# Supplementary note: a two-helix minibinder on bacterial ribosomal protein uL10

A single glutamate stands out on this surface, an acidic side chain close to a broad stretch of leucines, valines and isoleucines. It belongs to the large ribosomal subunit protein uL10 from bacteria, and the sequence used may be one domain of that protein. The binder was a 78-residue minibinder. All structures and outcomes here were computed, and none was measured.

Target sequence: MDRQGKEQLKNDLAEKFSKSSAVIVAEYRGMTVEEVTDLRVKLREVSAEFKVIKNRIAKKAIEAEVTDMKDLSDKLVGPIGIVCAYGDSAQATKTVLEFAKGNPNLKVTAGHMEGSVVNTDELKAIADLPSKEVLLGQIVGSLVAPHRGLLGVLNGVSRNLVQVINAIKDKKS

Starting binder sequence: SKLLIKRILKETKKIQNKLLKIVEKILKKMVEKVPGKEAKKIAEKEAKKGMKKAKQIMKNHRKHLKILLIALMIRLNQ

A model of the two together, with the target as the first chain:
Amino acid sequence: MDRQGKEQLKNDLAEKFSKSSAVIVAEYRGMTVEEVTDLRVKLREVSAEFKVIKNRIAKKAIEAEVTDMKDLSDKLVGPIGIVCAYGDSAQATKTVLEFAKGNPNLKVTAGHMEGSVVNTDELKAIADLPSKEVLLGQIVGSLVAPHRGLLGVLNGVSRNLVQVINAIKDKKS
Amino acid sequence: SKLLIKRILKETKKIQNKLLKIVEKILKKMVEKVPGKEAKKIAEKEAKKGMKKAKQIMKNHRKHLKILLIALMIRLNQ
């Protein structure tokens, strides 16, 4: 592929990244053409697209045109493809993860959504999240969670020290 | 661009670090009050374990908050 062809691929990829509500990175090695075609059909149903990429071209597209995805560049390692979600990112994520359960050759490694890089475990959690109303309640509840956690540590250390001091006292008596 | 989540997590980490310093100070005072050299050594170990647990709790909270914020933004864009 000549330099002009590589530049066109970079520009096409940058456009896709810019239009995407989410980008999901997956290893696809070992998948047959039939399996990739099946994945593409399922992704089309949720307004998403699977594309095999060259990492250097994808990194250049991110650096030049899509700087909010810069942190994703470190996840572009080895032979990978990307899923670009153009619609509902949670639905696209769920579709990719369900396909990966049925096909061990598709291995989801990372994603980018809402300006954040996420790993596979975080993607699984996002795919199963509840409605907006429940989320708002959970976010409000999380405002006090750090204070409760730290008070728990202080109480736990205090109890452990009392137990240890009492054990030392009992041995000496 | 879409850096709001990163900004919220950064400010959360800043607040959490201030809270961890307060916890460390409290734990140090607990150790100082322990009578006896041997008991104080055991108390120092317990305080170190508590501080490690406190740091892990704050890290887990940021991970959970990150997921909640991403999900909220997804729901708001629907």
């Amino acid at each position: 592929m000549d330099r002009q062809g590589k530049e066109q691929l970079k520009n096409d990829l940058a456009e896709k990244f810019s239009k995407s509500s989410a980008v999901i990175v997956a290893e696809y090695r070992g998948m047959t053409v039939e399996e990739v075609t099946d994945l593409r059909v399922k992704l089309r149903e949720v307004s998403a697209e699977f594309k095999v990429i060259k990492n250097r071209i994808a990194k250049k597209a991110i650096e030049a045109e899509v700087t909010d995805m810069k942190d994703l560049s470190d996840k572009l390692v080895g032979p990978i493809g990307i899923v670009c979600a153009y619609g509902d990112s949670a639905q696209a994520t769920k579709t990719v993860l369900e396909f990966a359960k049925g096909n061990p050759n598709l291995k989801v490694t990372a994603g980018h959504m809402e300006g954040s890089v996420v790993n596979t475990d975080e993607l699984k959690a996002i795919a199963d999240l509840p409605s907006k109303e429940v989320l708002l309640g959970q976010i409000v509840g999380s405002l006090v969670a750090p204070h409760r956690g730290l008070l728990g540590v202080l109480n736990g250390v205090s109890r452990n020290l009392v137990q240890v001091i009492n054990a030392i006292k009992d041995k000496k008596s | 661009s879409k850096l709001l989540i990163k900004r919220i997590l950064k400010e959360t980490k800043k607040i959490q670090n201030k809270l961890l310093k307060i916890v460390e100070k409290i734990l140090k005072k607990m150790v100082e009050k322990v009578p006896g050299k041997e008991a104080k050594k055991i108390a120092e170990k317990e305080a170190k374990k508590g501080m490690k647990k406190a740091k892990q709790i704050m890290k887990n909270h940021r991970k959970h908050l990150k997921i909640l914020l991403i999900a909220l933004m997804i729901r708001l864009n629907q």

## The site and the starting interface

The glutamate is target Glu122. In the starting model it formed a salt bridge with binder Lys66, whose side chain also hydrogen-bonded to the backbone of target Val117. Around it the target was largely nonpolar. Binder helix 1 placed Leu19, Val23, Ile26 and Leu27 against target Leu150, Leu154 and Val157. Helix 2 ran from Ile42, near target Val164, to its last turns, near target Leu129 and Leu135. Acidic target residues lay at the edges: Asp71 paired with binder Lys6, and Glu114 sat beside binder Met73. Each candidate below was compared with the parent, meaning the best design up to that point.

## Helix 1 and helix 2 along the nonpolar groove

The first candidate carried I42E + L68K, both in helix 2. Its predicted affinity was essentially unchanged, and the parent was kept. Glu42 still touched target Val164. Leu68 had rested on target Gln138 and Ile139; Lys68 kept Ile139 and reached Leu129 and Leu135. The long carbon chain of lysine probably let it stay among nonpolar neighbors. The salt bridge from Lys66 to Glu122 was absent from this model, without a visible penalty.

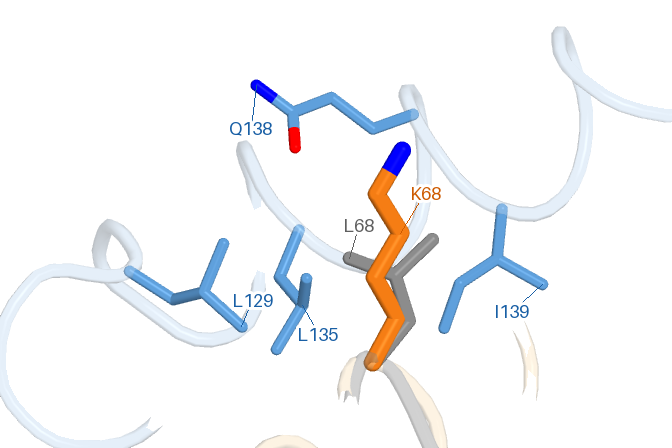
Close-up of L68K near target Leu129, Leu135, Gln138 and Ile139, with the old side chain in gray, the new one in orange and the target in blue. The close-ups each come from a single predicted structure, whose polar contacts are dashed; some don't hold up in repeat predictions, and the text doesn't count them.

L27F + M73E came next, one replacement in each helix. The pair was inferior to the parent by the score and was not carried forward. Phe27 kept the contacts of Leu27 with target Leu154 and Val157 and added Val153. At the other site, Met73 had lain against target Glu114, and Glu73 put a second negative charge there. Repulsion between like charges may have contributed, but the pair did not separate the two effects.

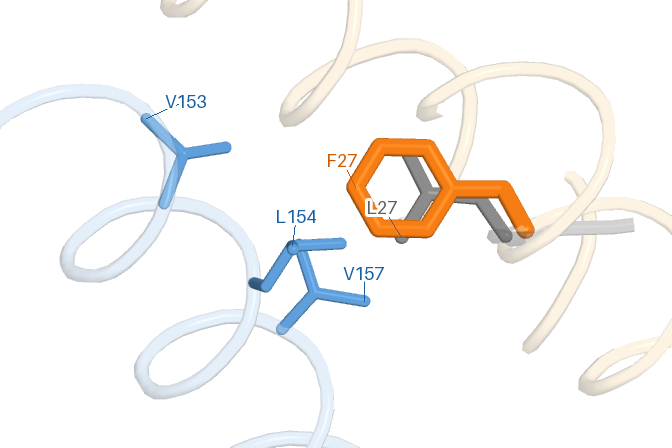
Close-up of L27F near target Val153, Leu154 and Val157.

L27F was then tested with a different partner, as L27F + M58K. This candidate was predicted to bind more weakly than the parent, which stayed in place. Phe27 made the same three contacts as before. Met58, in the middle of helix 2, had covered target Pro146 and Leu150, whereas Lys58 held no stable contact with the target. Losing a nonpolar side chain from a nonpolar patch is a plausible cause, though the share due to Phe27 remained unknown.

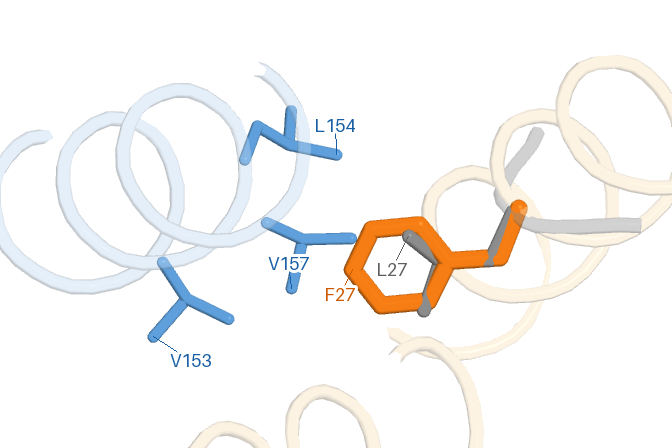
Close-up of L27F, from the candidate that also carried M58K, near target Val153, Leu154 and Val157.

K6N + A54E changed one residue in each helix. Predicted binding was weaker, and neither replacement was retained. Asn6 lost the salt bridge to target Asp71, as expected for a neutral side chain. Glu54 kept the contact of Ala54 with target Val153 and added Gly149, yet nearby Ile57 lost its own contact with Gly149. Farther along, Lys66 no longer paired with target Glu122. New contacts from binder Ser1, Met30 and Leu65 did not make up the difference, and the two replacements could not be judged separately.

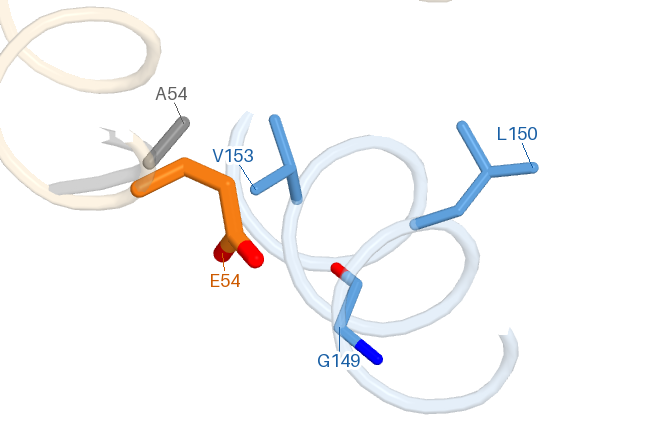
Close-up of A54E near target Gly149, Leu150 and Val153.

The next candidate was M30V + H61N. By the score it matched the parent, so the parent was left as it was. Met30, in helix 1, had sat loosely near target Leu154, Val157, Ser158 and Leu161; the shorter Val30 was near Leu161 only. In helix 2, Asn61 preserved the hydrogen bond of His61 to the backbone of target Ser142 and its contact with Pro146, and added a hydrogen bond to the Ser142 side chain. Asparagine, also polar, seemingly could do the same job as histidine here.

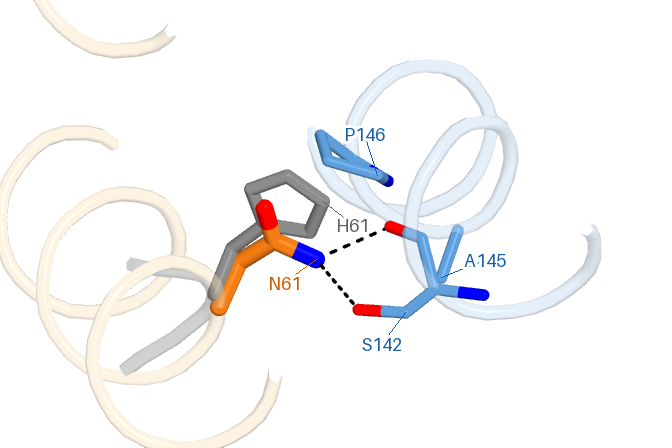
Close-up of H61N near target Ser142, Ala145 and Pro146.

L19M, a single replacement in helix 1, left predicted affinity about where it was, and Leu19 was kept. Leucine had rested on target Leu150. Methionine held that contact and extended to Pro146 and His147. Both side chains are nonpolar and similar in size, which probably explains the small effect.

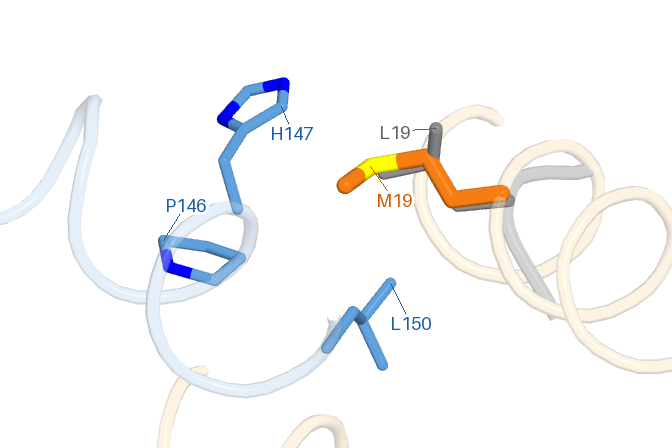
Close-up of L19M near target Pro146, His147 and Leu150.

## The acidic edge near Asp68 and Glu114

K2R altered the loop before helix 1. The candidate was level with the parent by the score and was not adopted. Lys2 had made only marginal contact with target Glu114 and Gly115. Arg2 settled against both and formed a salt bridge with target Asp68. Why this gave no predicted gain is not evident from the contacts; a salt bridge at an exposed edge may simply add little.

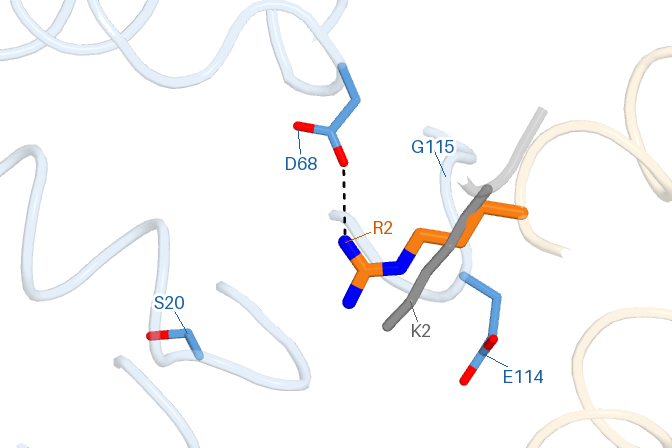
Close-up of K2R near target Ser20, Asp68, Glu114 and Gly115.

K2A removed the charge at the same position. Again the predicted affinity held steady, and the parent kept Lys2. Ala2 touched target Gly115 but no longer Glu114, and binder Arg75 lost its contact with target Lys132. Taken with K2R, this suggested that the parent depended little on the side chain at position 2.

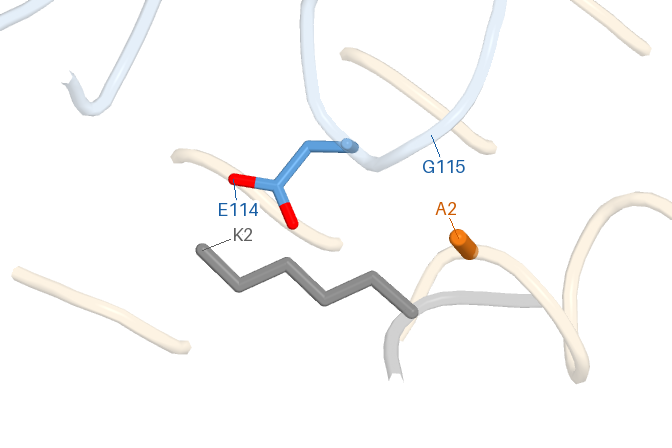
Close-up of K2A near target Glu114 and Gly115.

## The start of helix 2, around Asn160 and Val164

A39W + E46S paired a large aromatic residue with a small polar one. The candidate was expected to reduce affinity, and the parent was retained. Trp39 packed against target Val164 and Ile168, where Ala39 had scarcely reached Ile168. Ser46 kept the hydrogen bond of Glu46 to target Asn160 but gave up the contact with Leu161. Binder Ile42 and Ala43 also lost their contacts with Val164 and Leu161. The bulk of tryptophan may have displaced these neighbors, but E46S could equally have contributed.

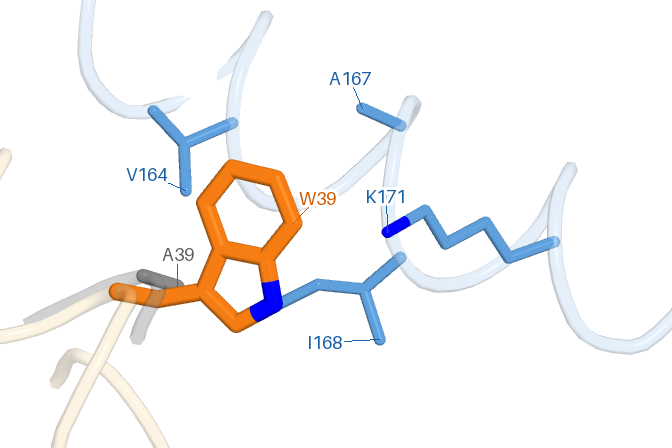
Close-up of A39W near target Val164, Ala167, Ile168 and Lys171.

E24K reversed a charge in helix 1. Predicted binding did not shift noticeably, and Glu24 stayed. Neither glutamate nor lysine had a stable contact with the target, which fits the absence of an effect.

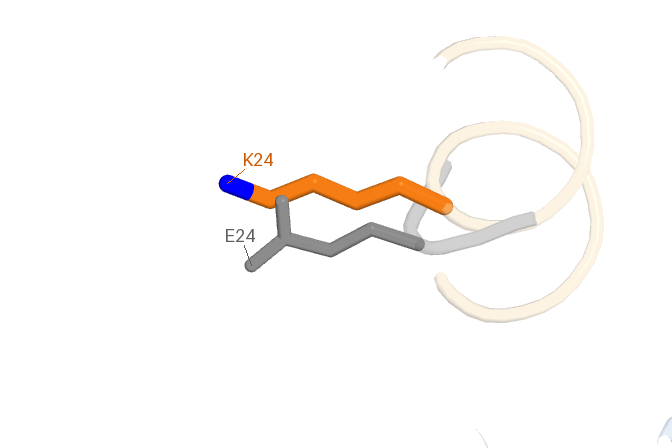
Close-up of E24K, with no target residue near enough to be drawn.

E46S reappeared in E46S + G50L. This candidate was far inferior to the parent by the score and was set aside. In the parent, Glu46 met target Asn160 and Leu161, while Gly50 lay just within reach of Val153 and Val157. The candidate's complex was not modelled reliably enough to read new contacts. Leucine is much larger than glycine and may have been too bulky for this close approach, but the pair left that unproven.

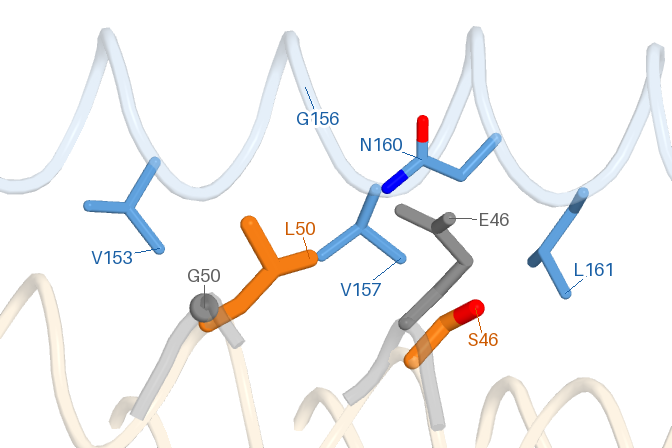
Close-up of G50L and E46S near target Val153, Gly156, Val157, Asn160 and Leu161.

## The last turns of helix 2, around Leu129 and Leu135

R75M replaced a charged residue near the end of helix 2. It brought no clear change in predicted affinity, and Arg75 remained. The arginine had hydrogen-bonded to the backbone of target Leu129 and Pro130 and lain against Lys132. Met75 lost those hydrogen bonds, kept Lys132, and gained Ser131 and Leu135. New nonpolar contact may have offset the lost polar ones.

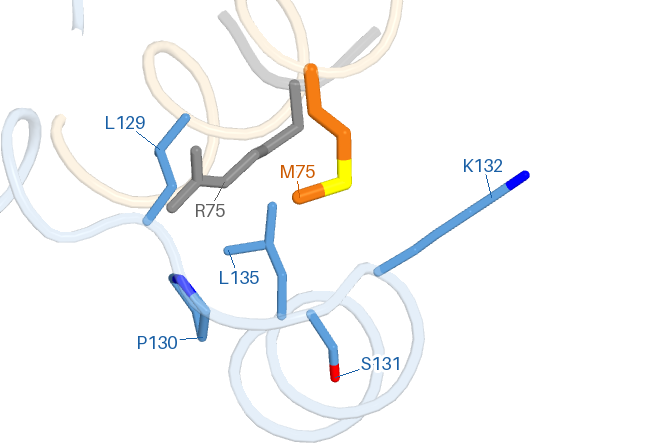
Close-up of R75M near target Leu129, Pro130, Ser131, Lys132 and Leu135.

A71Q was a single replacement one turn earlier. It was superior to the parent by the score, and Gln71 was carried forward in a new parent. Ala71 had touched target Leu129 and Leu135. Gln71 kept both and added a hydrogen bond to the backbone of Ala125. That extra polar contact is the likeliest source of the gain, which came even though Leu72 lost target Leu136 and Gln78 lost its hydrogen bond to Asp88.

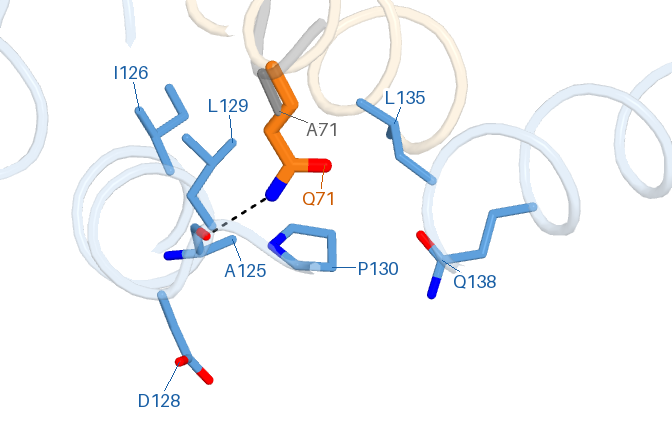
Close-up of A71Q near target Ala125, Ile126, Asp128, Leu129, Pro130, Leu135 and Gln138.

E46I + R75L was built on that parent. The pair was predicted to bind more tightly, and both replacements were carried forward. Glu46 had hydrogen-bonded to target Asn160 and packed against it and Leu161; Ile46 gave up the hydrogen bond, kept the packing and added Val157. Arg75 had contacted Leu129 and hydrogen-bonded to the backbone of Pro130, whereas Leu75 rested on Leu129 and Leu135. Nonpolar side chains suit these neighbors, but the gain could not be assigned to either replacement.

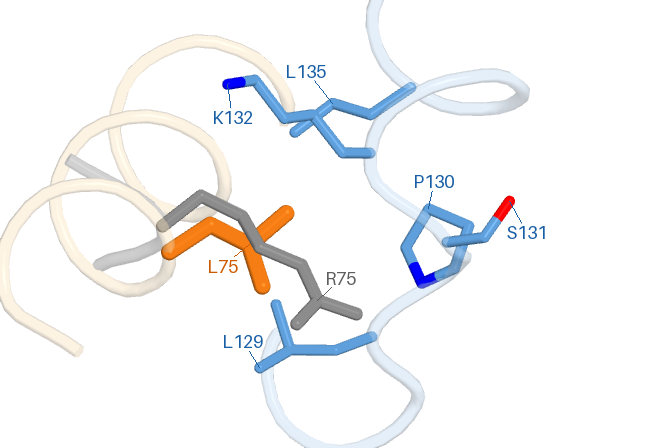
Close-up of R75L near target Leu129, Pro130, Ser131, Lys132 and Leu135.

A54W + L75W introduced two tryptophans into helix 2. Predicted affinity fell sharply, and the parent was unchanged. Trp54 kept target Val153 and added Gly149 and Leu150, while Trp75 exchanged Leu129 and Leu135 for Lys132. Elsewhere, Leu27 lost Leu154 and Met58 lost Leu150. The added bulk probably disturbed the packing, although the pair did not show which tryptophan mattered more.

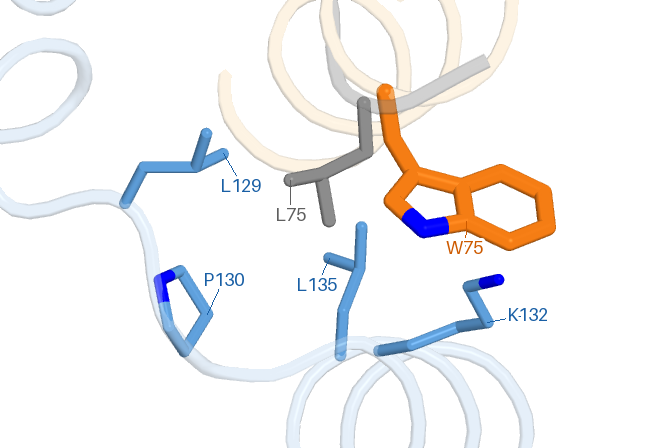
Close-up of L75W near target Leu129, Pro130, Lys132 and Leu135.

## Helix 2 between Pro146 and Glu122

M58Q changed the middle of helix 2 on its own. The candidate was predicted to bind more weakly, so Met58 was kept. Gln58 still touched target Leu150 but lost Pro146. A polar side chain is probably a poorer match for this nonpolar pair, and the earlier result with Lys58 is consistent with that.

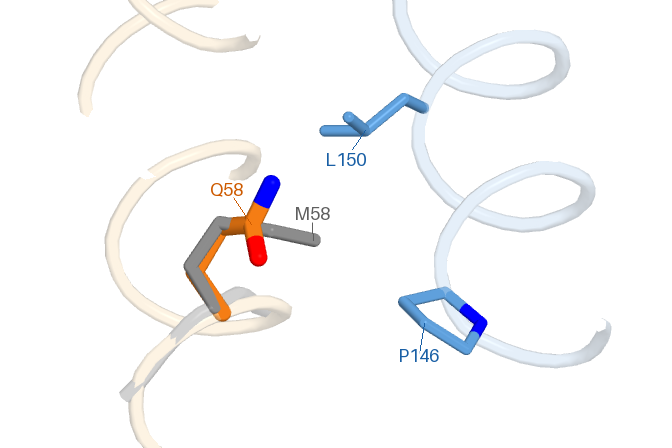
Close-up of M58Q near target Pro146 and Leu150.

I67L exchanged one nonpolar residue for another of the same size. The score barely distinguished it from the parent, and Ile67 was retained. Leu67 kept target Glu122 and Ala125 and added Ile126. Nearby, Lys66 lost its salt bridge to Glu122 and Leu75 lost Leu135. The close similarity of the two side chains may account for the result.

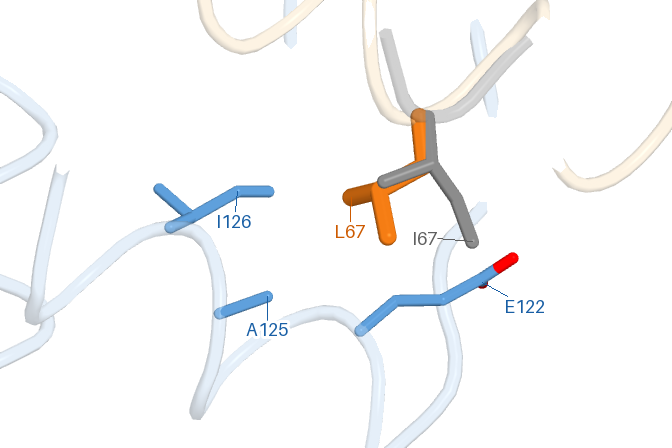
Close-up of I67L near target Glu122, Ala125 and Ile126.

## The complex as a whole

The best design carried E46I, A71Q and R75L, and was far superior to the starting design by the score. Its modelled interface retained the salt bridges from Lys6 to target Asp71 and from Lys66 to Glu122.

Best binder sequence: SKLLIKRILKETKKIQNKLLKIVEKILKKMVEKVPGKEAKKIAEKIAKKGMKKAKQIMKNHRKHLKILLIQLMILLNQ

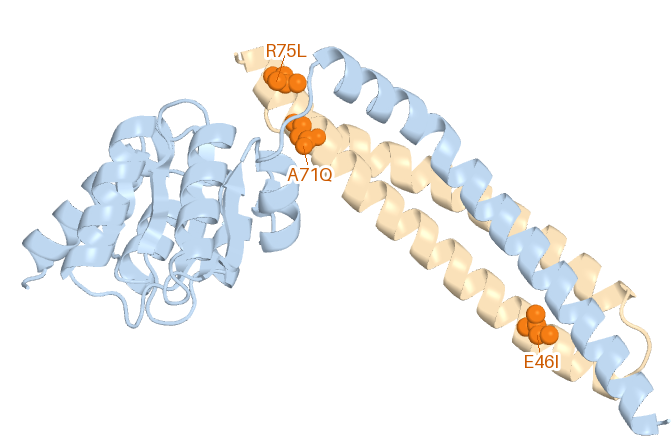
The whole complex, with the target in pale blue, the binder in pale orange and the side chains that differ from the start as orange spheres.

## What this target wants from a binder

The predictions favor a nonpolar core with a few well-placed polar contacts. Position 58 gave the clearest lesson: methionine covered Pro146 and Leu150, and glutamine alone was predicted to weaken binding. Position 19 accepted leucine or methionine, and position 67 isoleucine or leucine.

Position 71 favored glutamine, which combined contact with Leu129 and Leu135 with a hydrogen bond to the backbone of Ala125. Isoleucine at 46 and leucine at 75 were favored together, facing Leu161 and Leu129 respectively. Their separate contributions are unresolved, and methionine at 75 alone had made no difference in the earlier parent.

Bulk called for caution. Candidates with tryptophan at 39, or at 54 and 75, or with leucine at 50, all fared worse, but always in combination. Phenylalanine at 27 likewise appeared only in weaker pairs. Acidic residues near Glu114 are best avoided on charge grounds, though M73E was never tested alone. Keeping Lys6 opposite Asp71 is sensible for the same reason, with the same doubt.

Some positions offered little leverage. Changes at 2 and 24 left the predictions flat, as did the pairs at 42 and 68 and at 30 and 61. New contacts alone did not guarantee a gain: Arg2 formed a salt bridge without one. The predictions therefore favor nonpolar side chains that fit the groove without crowding it, and polar ones where they reach a definite partner.